The target is flagellar protein FliT from Pantoea.

Target sequence: MHSQQVSINVYALAIRKLAAAHQTGEDLSDVKHQVDAVIQAMKEEMAVDKMVQIEMWGELLTILDSCSRNTAHPSWITVINHARYRVKSRKNTAVQYYRQISA

Starting antibody Fv, with the heavy and light chains each numbered sequentially: VH: QVQLQQWGAGLLKPSETLSLTCGVYGESLGNYIWSWVRQPPGKRLEWIGEIFSIGLPLYHPSLKSRVTISLDMSKNQFSLNLTSVTAADTAVYFCARRGSDPHAPHDPWGQGTLVTVSS VL: DIQMTQSPSFVSASVGDRVTITCRASQGYDNEVAWYQQKPGKAPKLVIYAASNLQSGVPSRFSGSGSGTEFTLTISSLQPEDFATYYCQHYLFYGSFGQGTKLEIK

The predicted pose of the binder on its target:
């Protein structure tokens, strides 16, 4: 199967809907696993250019940061913050790798 | 212009599996969310579930144990399976696209398929 | 789960009338609320998205407003083609729909 580049908005919306699923009663451990799978799917679809990867992670993180500021429900916040932590970790890893290659 | 066309068997007996397919014409399945919605006769629209182009399905909790939504990227199609049907599952079933923009709603919709579960 | 409660269930009105339909969400969230028009035997047609945005190709006599838990659809001057059933939907979570409002000619 040939993969095409998927817009950041699809991953962001998937994470928002998983946060909503937890808010309506889905088990937190299951939701976190699915969030991690979404972030892994994004990594597998990324371009090989590390600067493009850093930009993609940065864009997703910006969207998630906005969600974190605007949410009213603790269950929602818990899932969004998990996603933010994982995306930030991926971005930091990409930045460190890029610095090693450029140095 | 994007068009959704749907097909599948419209008459089922209790305990059978409902199986519908939606073909997408005018664009690829990528970058979108693909949904199934049903409408029992004379009643409100009822969201069943959706599948993201990345392969993640989400289902309404009341149907989660019986529903499977799948993508077929090679045929540019997505499908609905609903197991163990009863008369309560009689409805017009619609497929619909949802855009990847967080504010995008369901548009366009398929033509609808009446599924009748005999008693 | 968000429950959407729509009122009135039925409106009898004349061409040229102003009609307002209300939808209430069981919980307040973002403004991811859509309004659909549905005619008998047809799929729903999108009218309003994100509470207040008019869908391309929909006449400007349609407008949407609201935030939090209360949302409205207004038709400023009814035309013959506007007689249909209207549904609201909150599409962030499980895509919950209102019960519908049937708009009939008086």
């Amino acid at each position: 199967m040939h993969s095409q580049q998927v817009s950041i908005n699809v991953y962001a919306l998937a994470i928002r809907k998983l946060a909503a699923a937890h808010q309506t009663g889905e088990d937190l451990s299951d939701v976190k696993h699915q969030v991690d799978a979404v972030i892994q799917a994004m990594k597998e679809e990324m371009a090989v250019d590390k600067m493009v990867q850093i930009e993609m992670w940065g864009e997703l993180l910006t969207i998630l940061d906005s969600c974190s500021r605007n949410t009213a429900h603790p269950s929602w916040i818990t899932v969004i913050n998990h996603a933010r932590y994982r995306v930030k970790s991926r971005k930091n890893t990409a930045v460190q790798y890029y610095r090693q290659i450029s140095a | 212009q994007v068009q959704l066309q749907q097909w599948g068997a419209g008459l089922l007996k209790p305990s059978e599996t409902l199986s519908l397919t939606c073909g997408v014409y005018g664009e690829s399945l990528g970058n979108y969310i693909w949904s199934w919605v049903r409408q029992p006769p004379g009643k409100r629209l009822e969201w069943i579930g959706e599948i993201f182009s990345i392969g993640l399905p989400l289902y309404h909790p009341s149907l989660k144990s019986r529903v499977t939504i799948s993508l077929d990227m090679s045929k540019n199609q997505f499908s609905l399976n609903l197991t163990s049907v009863t008369a309560a599952d009689t409805a017009v079933y619609f497929c619909a696209r949802r855009g990847s923009d967080p504010h995008a709603p369901h548009d366009p919709w398929g033509q609808g398929t009446l599924v009748t579960v005999s008693s | 789960d968000i429950q959407m409660t729509q009122s009135p269930s039925f409106v009898s009105a004349s061409v040229g009338d102003r009609v307002t339909i209300t939808c209430r969400a069981s919980q307040g969230y973002d403004n991811e609320v859509a309004w659909y028009q549905q005619k008998p035997g047809k799929a729903p047609k999108l009218v309003i998205y994100a509470a207040s945005n008019l869908q391309s190709g929909v006449p400007s006599r349609f407008s949407g407003s609201g935030s939090g838990t209360e949302f409205t659809l207004t038709i400023s001057s009814l035309q013959p083609e506007d007689f249909a059933t209207y549904y609201c939907q909150h599409y962030l979570f499980y895509g919950s729909f209102g019960q519908g409002t049937k708009l009939e000619i008086k």

All the structures and effects on binding that follow come from computation, and only experiments could confirm them.

We begin with heavy S100A, in CDR-H3, which is predicted to improve binding. Alanine touches target Asn9 and Val10 just as serine did, while heavy Ile54 gains contact with Val10 and heavy Pro102 loses Asn9. Dropping the hydroxyl plausibly suits a spot beside a nonpolar valine. This variant becomes the parent sequence.

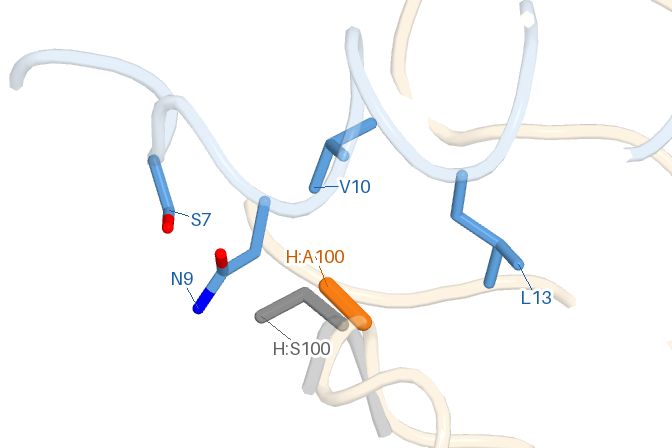
Heavy S100A beside target Asn9 and Val10, with the old side chain in gray, the new one in orange and target residues in blue. Dashes in these pictures mark polar contacts in a single prediction; the description keeps to bonds found in a majority of the models.

Heavy G30I, in CDR-H1, is expected to enhance affinity. Glycine, with no side chain, only grazed target Val6, whereas isoleucine rests against both Gln4 and Val6. The likely benefit is added nonpolar contact with this loop near the target's N-terminus. We carry G30I forward alongside S100A.

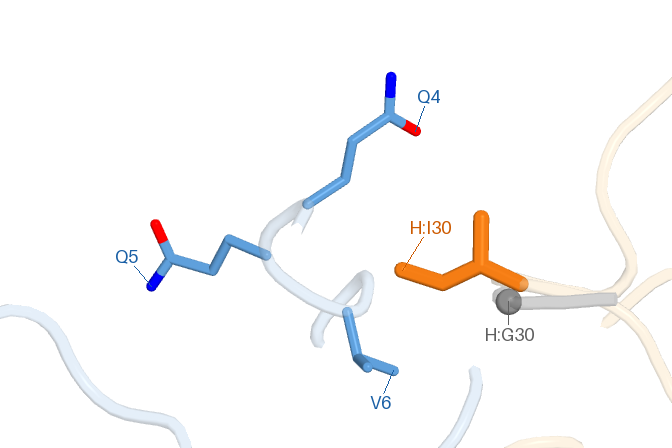
Heavy G30I near target Gln4, Gln5 and Val6.

In CDR-H2, heavy L58W is predicted to impair binding. Tryptophan keeps leucine's contact with target Lys17 and adds Leu18. However, heavy Ile54 loses target Val38, heavy Leu56 loses Ala14, and heavy Lys64 loses its salt bridge to Glu26. The bulky ring seems to win its extra contact at its neighbors' expense, so leucine stays.

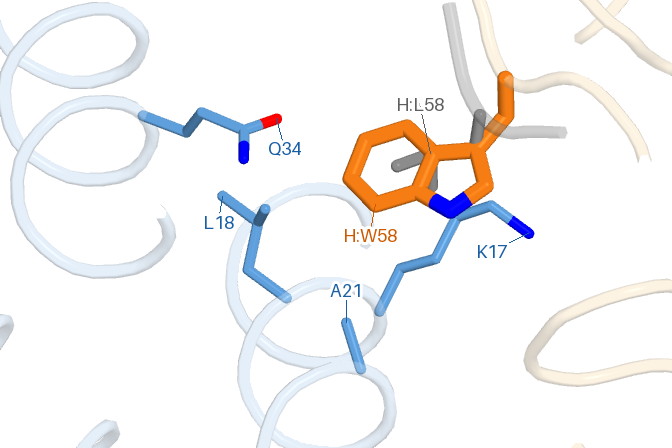
Heavy L58W with target Lys17, Leu18, Ala21 and Gln34.

In the same loop, heavy S53R is predicted to diminish binding sharply. Serine sat at the fringe of target Val6 and Val10. Arginine lies against Val6, hydrogen-bonds to Tyr11 and forms a salt bridge with Glu45, and heavy Asn31 gains contacts too. But heavy Phe52 trades target Leu13 and Lys17 for Val10, which heavy Ile54 loses. Exposed polar bonds compete with water, and these probably cannot repay the disturbed packing. The substitution is dropped.

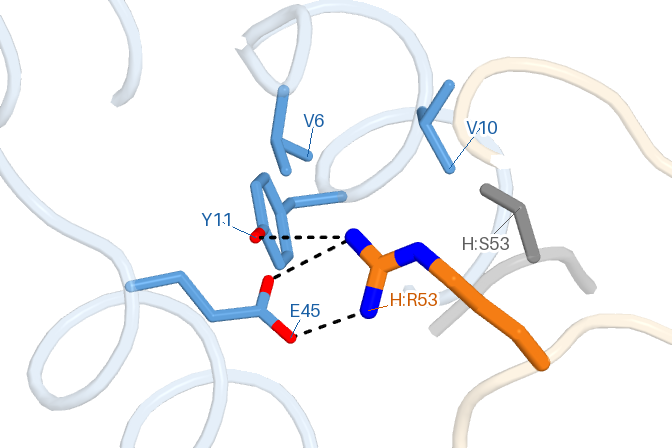
Heavy S53R among target Val6, Val10, Tyr11 and Glu45.

With light Y91F, in CDR-L3, predicted binding is essentially unchanged. Tyrosine only brushed target Lys17. The phenylalanine hydrogen-bonds to it through the backbone, while heavy Arg98 loses contact with target Leu13. The tyrosine hydroxyl appears to matter little, and the parent sequence stands.

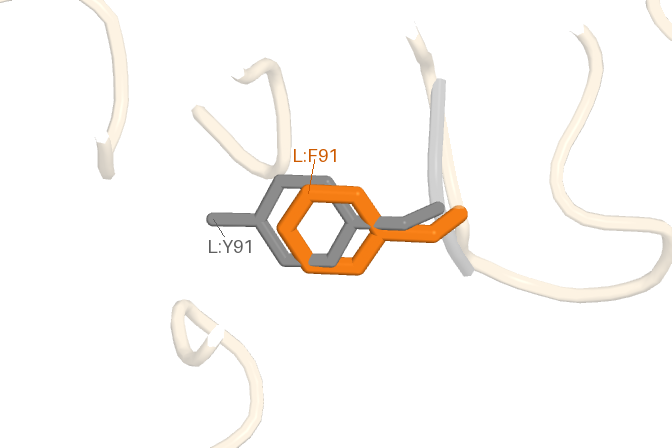
Light Y91F, with no target residue close enough to be drawn.

Two positions along, light F93L is expected to reduce affinity. The backbone hydrogen bond to target Lys17 survives, as do contacts with Ala20 and Thr24, but leucine touches Ala21 in place of Gln23. The heavy chain also loses contacts with target Ala14, Val38 and Glu26. A broad aromatic ring may seat the antibody better on this helix, and we keep phenylalanine.

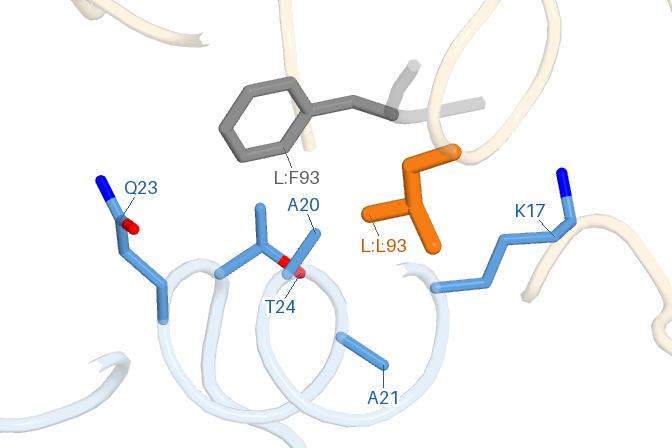
Light F93L against target Lys17, Ala20, Ala21, Gln23 and Thr24.

Back in CDR-H2, heavy L56Y is predicted to impair binding severely. Leucine nestled against target Ala14 and Leu18. Tyrosine holds Leu18 and hydrogen-bonds to Gln34, but Ala14 is lost, and heavy Ile54 comes away from target Val38. The ring probably fits this nonpolar patch poorly, so the parent sequence keeps leucine.

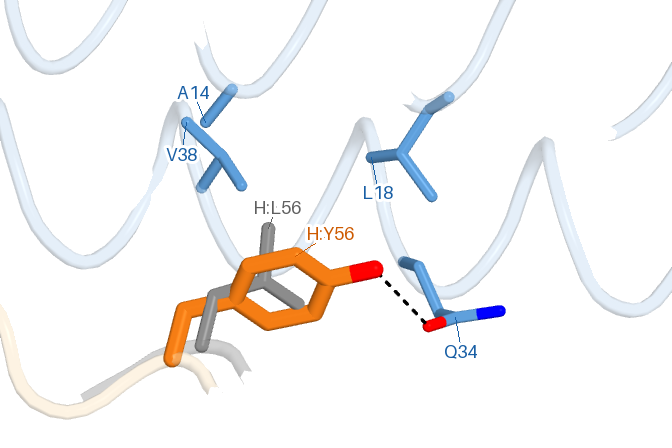
Heavy L56Y with target Ala14, Leu18, Gln34 and Val38.

Light Y29D, in CDR-L1, is predicted to diminish binding. Tyrosine only skimmed target Gln23, and aspartate makes no lasting contact. The losses are elsewhere: light Asp30 gives up its salt bridge to target Arg16, and heavy Arg98 loses Leu13. Tyrosine may help position its loop, or an extra negative charge may unsettle the adjacent aspartate. We leave this variant behind.

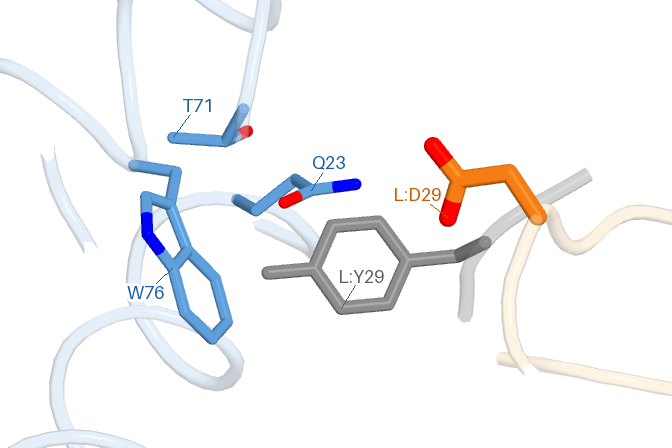
Light Y29D near target Gln23, Thr71 and Trp76.

Light Y94W, in CDR-L3, leaves expected affinity about where it was. Like tyrosine, tryptophan hydrogen-bonds to target Thr24, and its larger ring also leans on Ala21 and Thr24. Light Gln27 gains a hydrogen bond to target Gln23, and light Leu92 adds contact with Lys17. A busier interface brings no clear predicted gain here, so tyrosine remains.

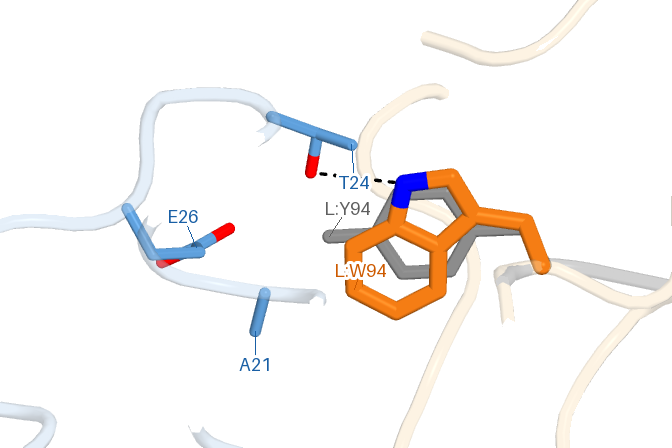
Light Y94W beside target Ala21, Thr24 and Glu26.

Light D30E, which lengthens an acidic side chain in CDR-L1, is expected to reduce affinity. Both residues form a salt bridge with target Arg16, and the only loss is a distant one, between heavy Leu56 and target Ala14. The contacts do not really explain this result. Aspartate is retained.

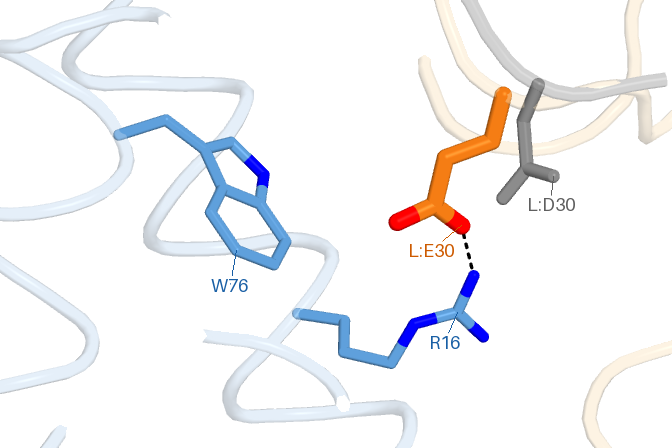
Light D30E with target Arg16 and Trp76.

Heavy L56F is predicted to impair binding, though less than tyrosine at this position. Phenylalanine keeps target Ala14 and Leu18 and reaches Gln34, while light Gln27 gains a hydrogen bond to target Gln23. Yet heavy Ile54 again loses target Val38. This suggests that the ring crowds its neighbor even without a hydroxyl, and leucine stays.

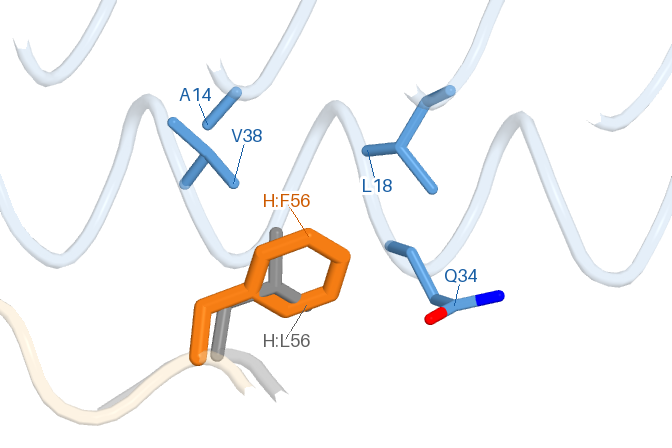
Heavy L56F among target Ala14, Leu18, Gln34 and Val38.

At that neighbor, heavy I54F is predicted to diminish binding. Isoleucine spans target Val6, Val10, Tyr11 and Val38, while phenylalanine exchanges Val6 for Ala41. Heavy Asn31 gains contacts with the target's N-terminal loop, but heavy Ile30 loses Val6 and heavy Leu56 loses Ala14. A compact, branched side chain apparently fits better among these residues, so we keep isoleucine.

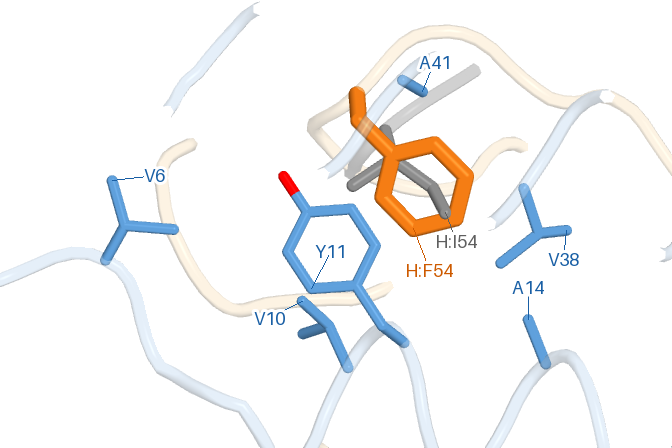
Heavy I54F with target Val6, Val10, Tyr11, Val38 and Ala41.

Heavy P57A, also in CDR-H2, is predicted to boost binding. Proline had no persistent contact with the target, and alanine comes only marginally within reach of Gln34, so direct contacts explain little. Removing proline's backbone constraint may let the flanking heavy Leu56 and Leu58 settle more comfortably. P57A joins S100A and G30I in the parent sequence.

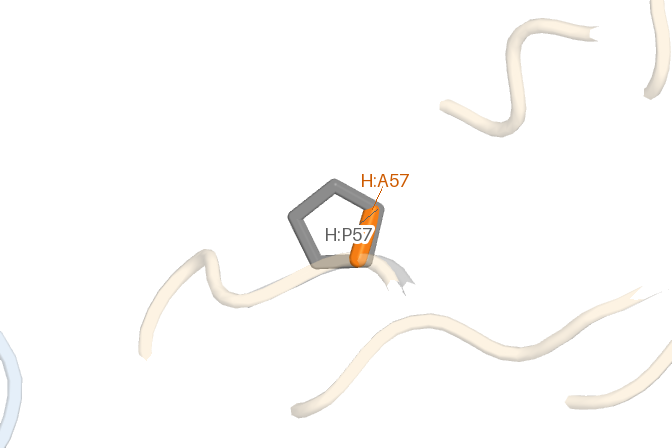
Heavy P57A, with no target residue near enough to be drawn.

Light Y94G makes little difference to predicted binding. The hydrogen bond to target Thr24 disappears, and glycine merely grazes Lys17. Light Phe93 loses its backbone bond to Lys17, while light Tyr29 picks up target Thr71. Since tryptophan was also neutral, this side chain seems to contribute little overall. The parent sequence is unchanged.

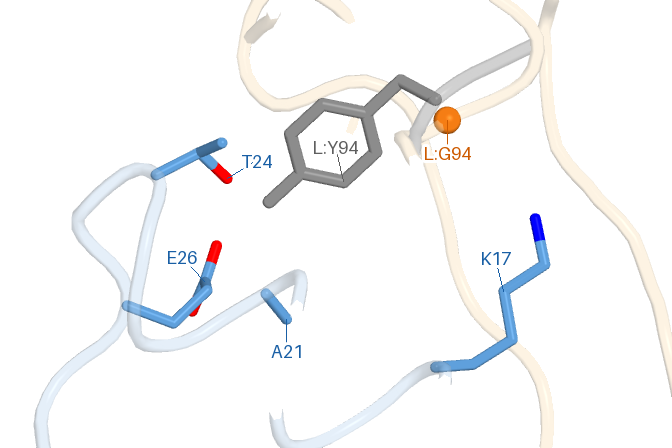
Light Y94G near target Lys17, Ala21, Thr24 and Glu26.

Light L92E, in CDR-L3, is expected to reduce affinity greatly. Leucine lay against target Arg16 and Trp76. Glutamate gives up that packing for a salt bridge with Arg16, keeping the backbone bond to Lys17. Elsewhere, light Tyr29 reaches target His73, and heavy Arg98 no longer sits close to the like-charged Arg16. Attractive as the charges look, the site probably needs nonpolar cover, particularly with light Glu32 already available to pair with Arg16. Leucine is kept.

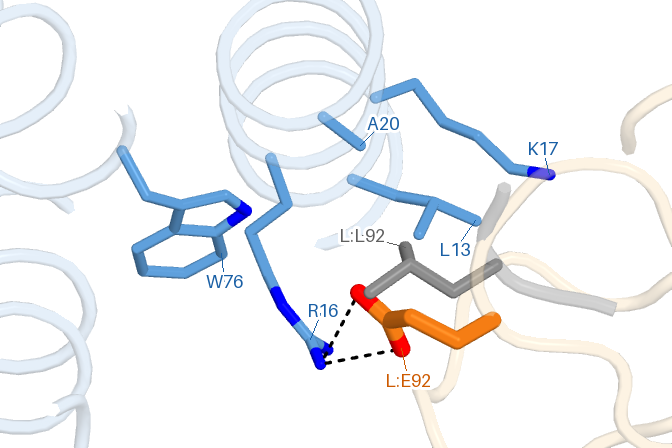
Light L92E with target Leu13, Arg16, Lys17, Ala20 and Trp76.

Heavy L56Y, now tested with alanine at heavy position 57, is again predicted to impair binding severely. This time tyrosine keeps both target Ala14 and Leu18, and heavy Phe52 gains Val10. Still, heavy Ile54 loses target Val38, light Phe93 loses Gln23, and light Tyr94 loses its bond to Thr24. The Val38 loss recurs with every aromatic substitution at position 56, which points to crowding. The variant is set aside.

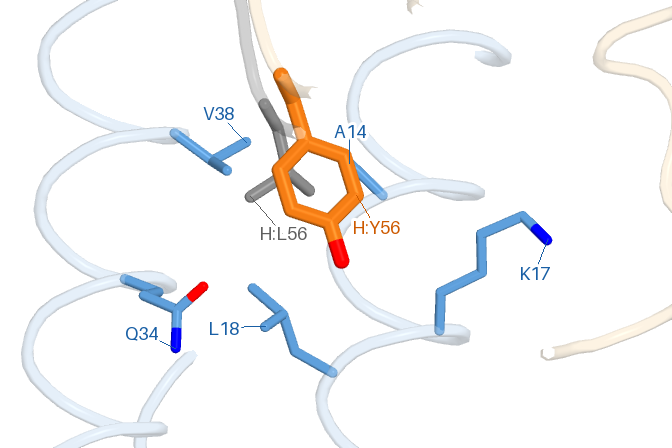
Heavy L56Y with target Ala14, Lys17, Leu18, Gln34 and Val38.

Heavy I30G, which restores the starting residue, is predicted to diminish binding. The contacts with target Gln4 and Val6 vanish, heavy Ile54 loses Val10, and heavy Arg98 moves away from Leu13 and Arg16. New contacts from heavy Asp101 to target Asn9 and from heavy His103 to Leu13 apparently do not compensate. The reversal supports the value of isoleucine, which stays.

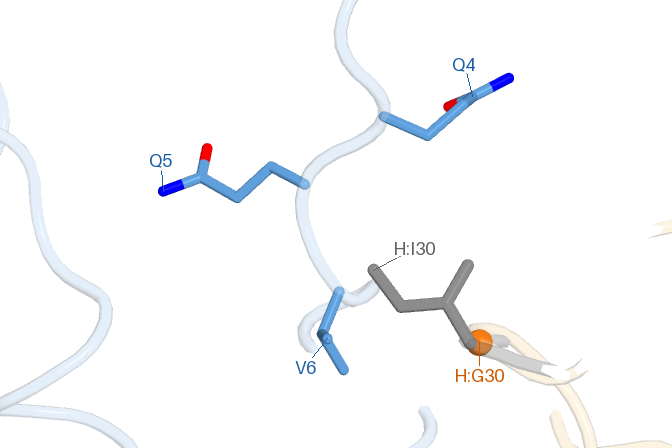
Heavy I30G beside target Gln4, Gln5 and Val6.

Heavy L56V is expected to reduce affinity. The shorter valine touches target Val38 but loses Ala14 and Leu18, and light Phe93 loses target Thr24. Valine seems too short where the rings were too bulky, so leucine is retained.

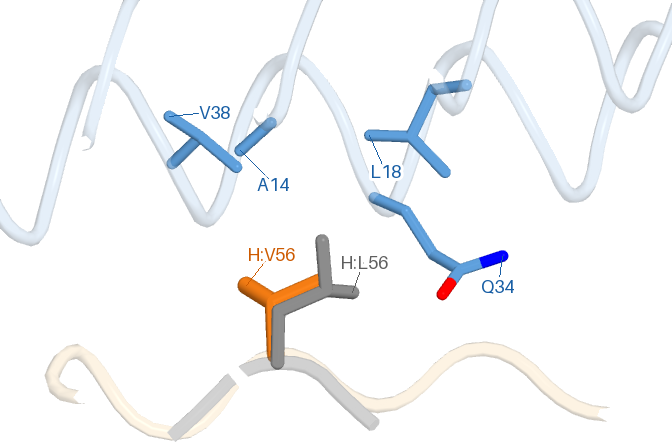
Heavy L56V among target Ala14, Leu18, Gln34 and Val38.

The best design therefore carries heavy G30I, P57A and S100A, with the light chain unchanged. It is predicted to bind far better than the starting antibody, and its interface is modelled with confidence.

Final sequence: VH: QVQLQQWGAGLLKPSETLSLTCGVYGESLINYIWSWVRQPPGKRLEWIGEIFSIGLALYHPSLKSRVTISLDMSKNQFSLNLTSVTAADTAVYFCARRGADPHAPHDPWGQGTLVTVSS VL: DIQMTQSPSFVSASVGDRVTITCRASQGYDNEVAWYQQKPGKAPKLVIYAASNLQSGVPSRFSGSGSGTEFTLTISSLQPEDFATYYCQHYLFYGSFGQGTKLEIK

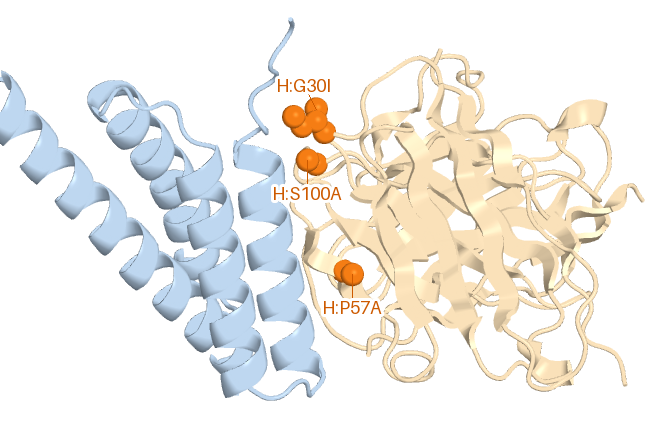
The whole final complex, with the target in pale blue, the antibody in pale orange and the side chains that differ from the start as orange spheres.

So what does FliT want from a binder? The predictions favor closely fitted nonpolar side chains along the target helix from Asn9 to Thr24 and the surfaces beside it. On the heavy chain, that means Ile30 against target Gln4 and Val6, a small Ala100 against Asn9 and Val10, Ile54 across Val6, Val10, Tyr11 and Val38, Leu56 on Ala14 and Leu18, and Leu58 along Lys17. Heavy position 53 does better with serine than arginine, and 57 with alanine than proline. On the light chain, the predictions favor Leu92 against target Arg16 and Trp76 and an aromatic Phe93 over Ala20, Gln23 and Thr24, with Tyr29 and Asp30 left in place. Light position 94 is tolerant, and 91 accepts either tyrosine or phenylalanine.

Other contacts persist in the model, though no substitution tests them. Heavy Ile33 and Phe52 cover target Leu13, and salt bridges join heavy Glu50 to target Lys17, heavy Lys64 to Glu26, and light Glu32 to Arg16.

The predictions argue against aromatic bulk at heavy positions 54, 56 and 58, against shortening heavy Leu56 or stripping heavy Ile30, and above all against buying a new salt bridge or hydrogen bond at the cost of existing nonpolar packing.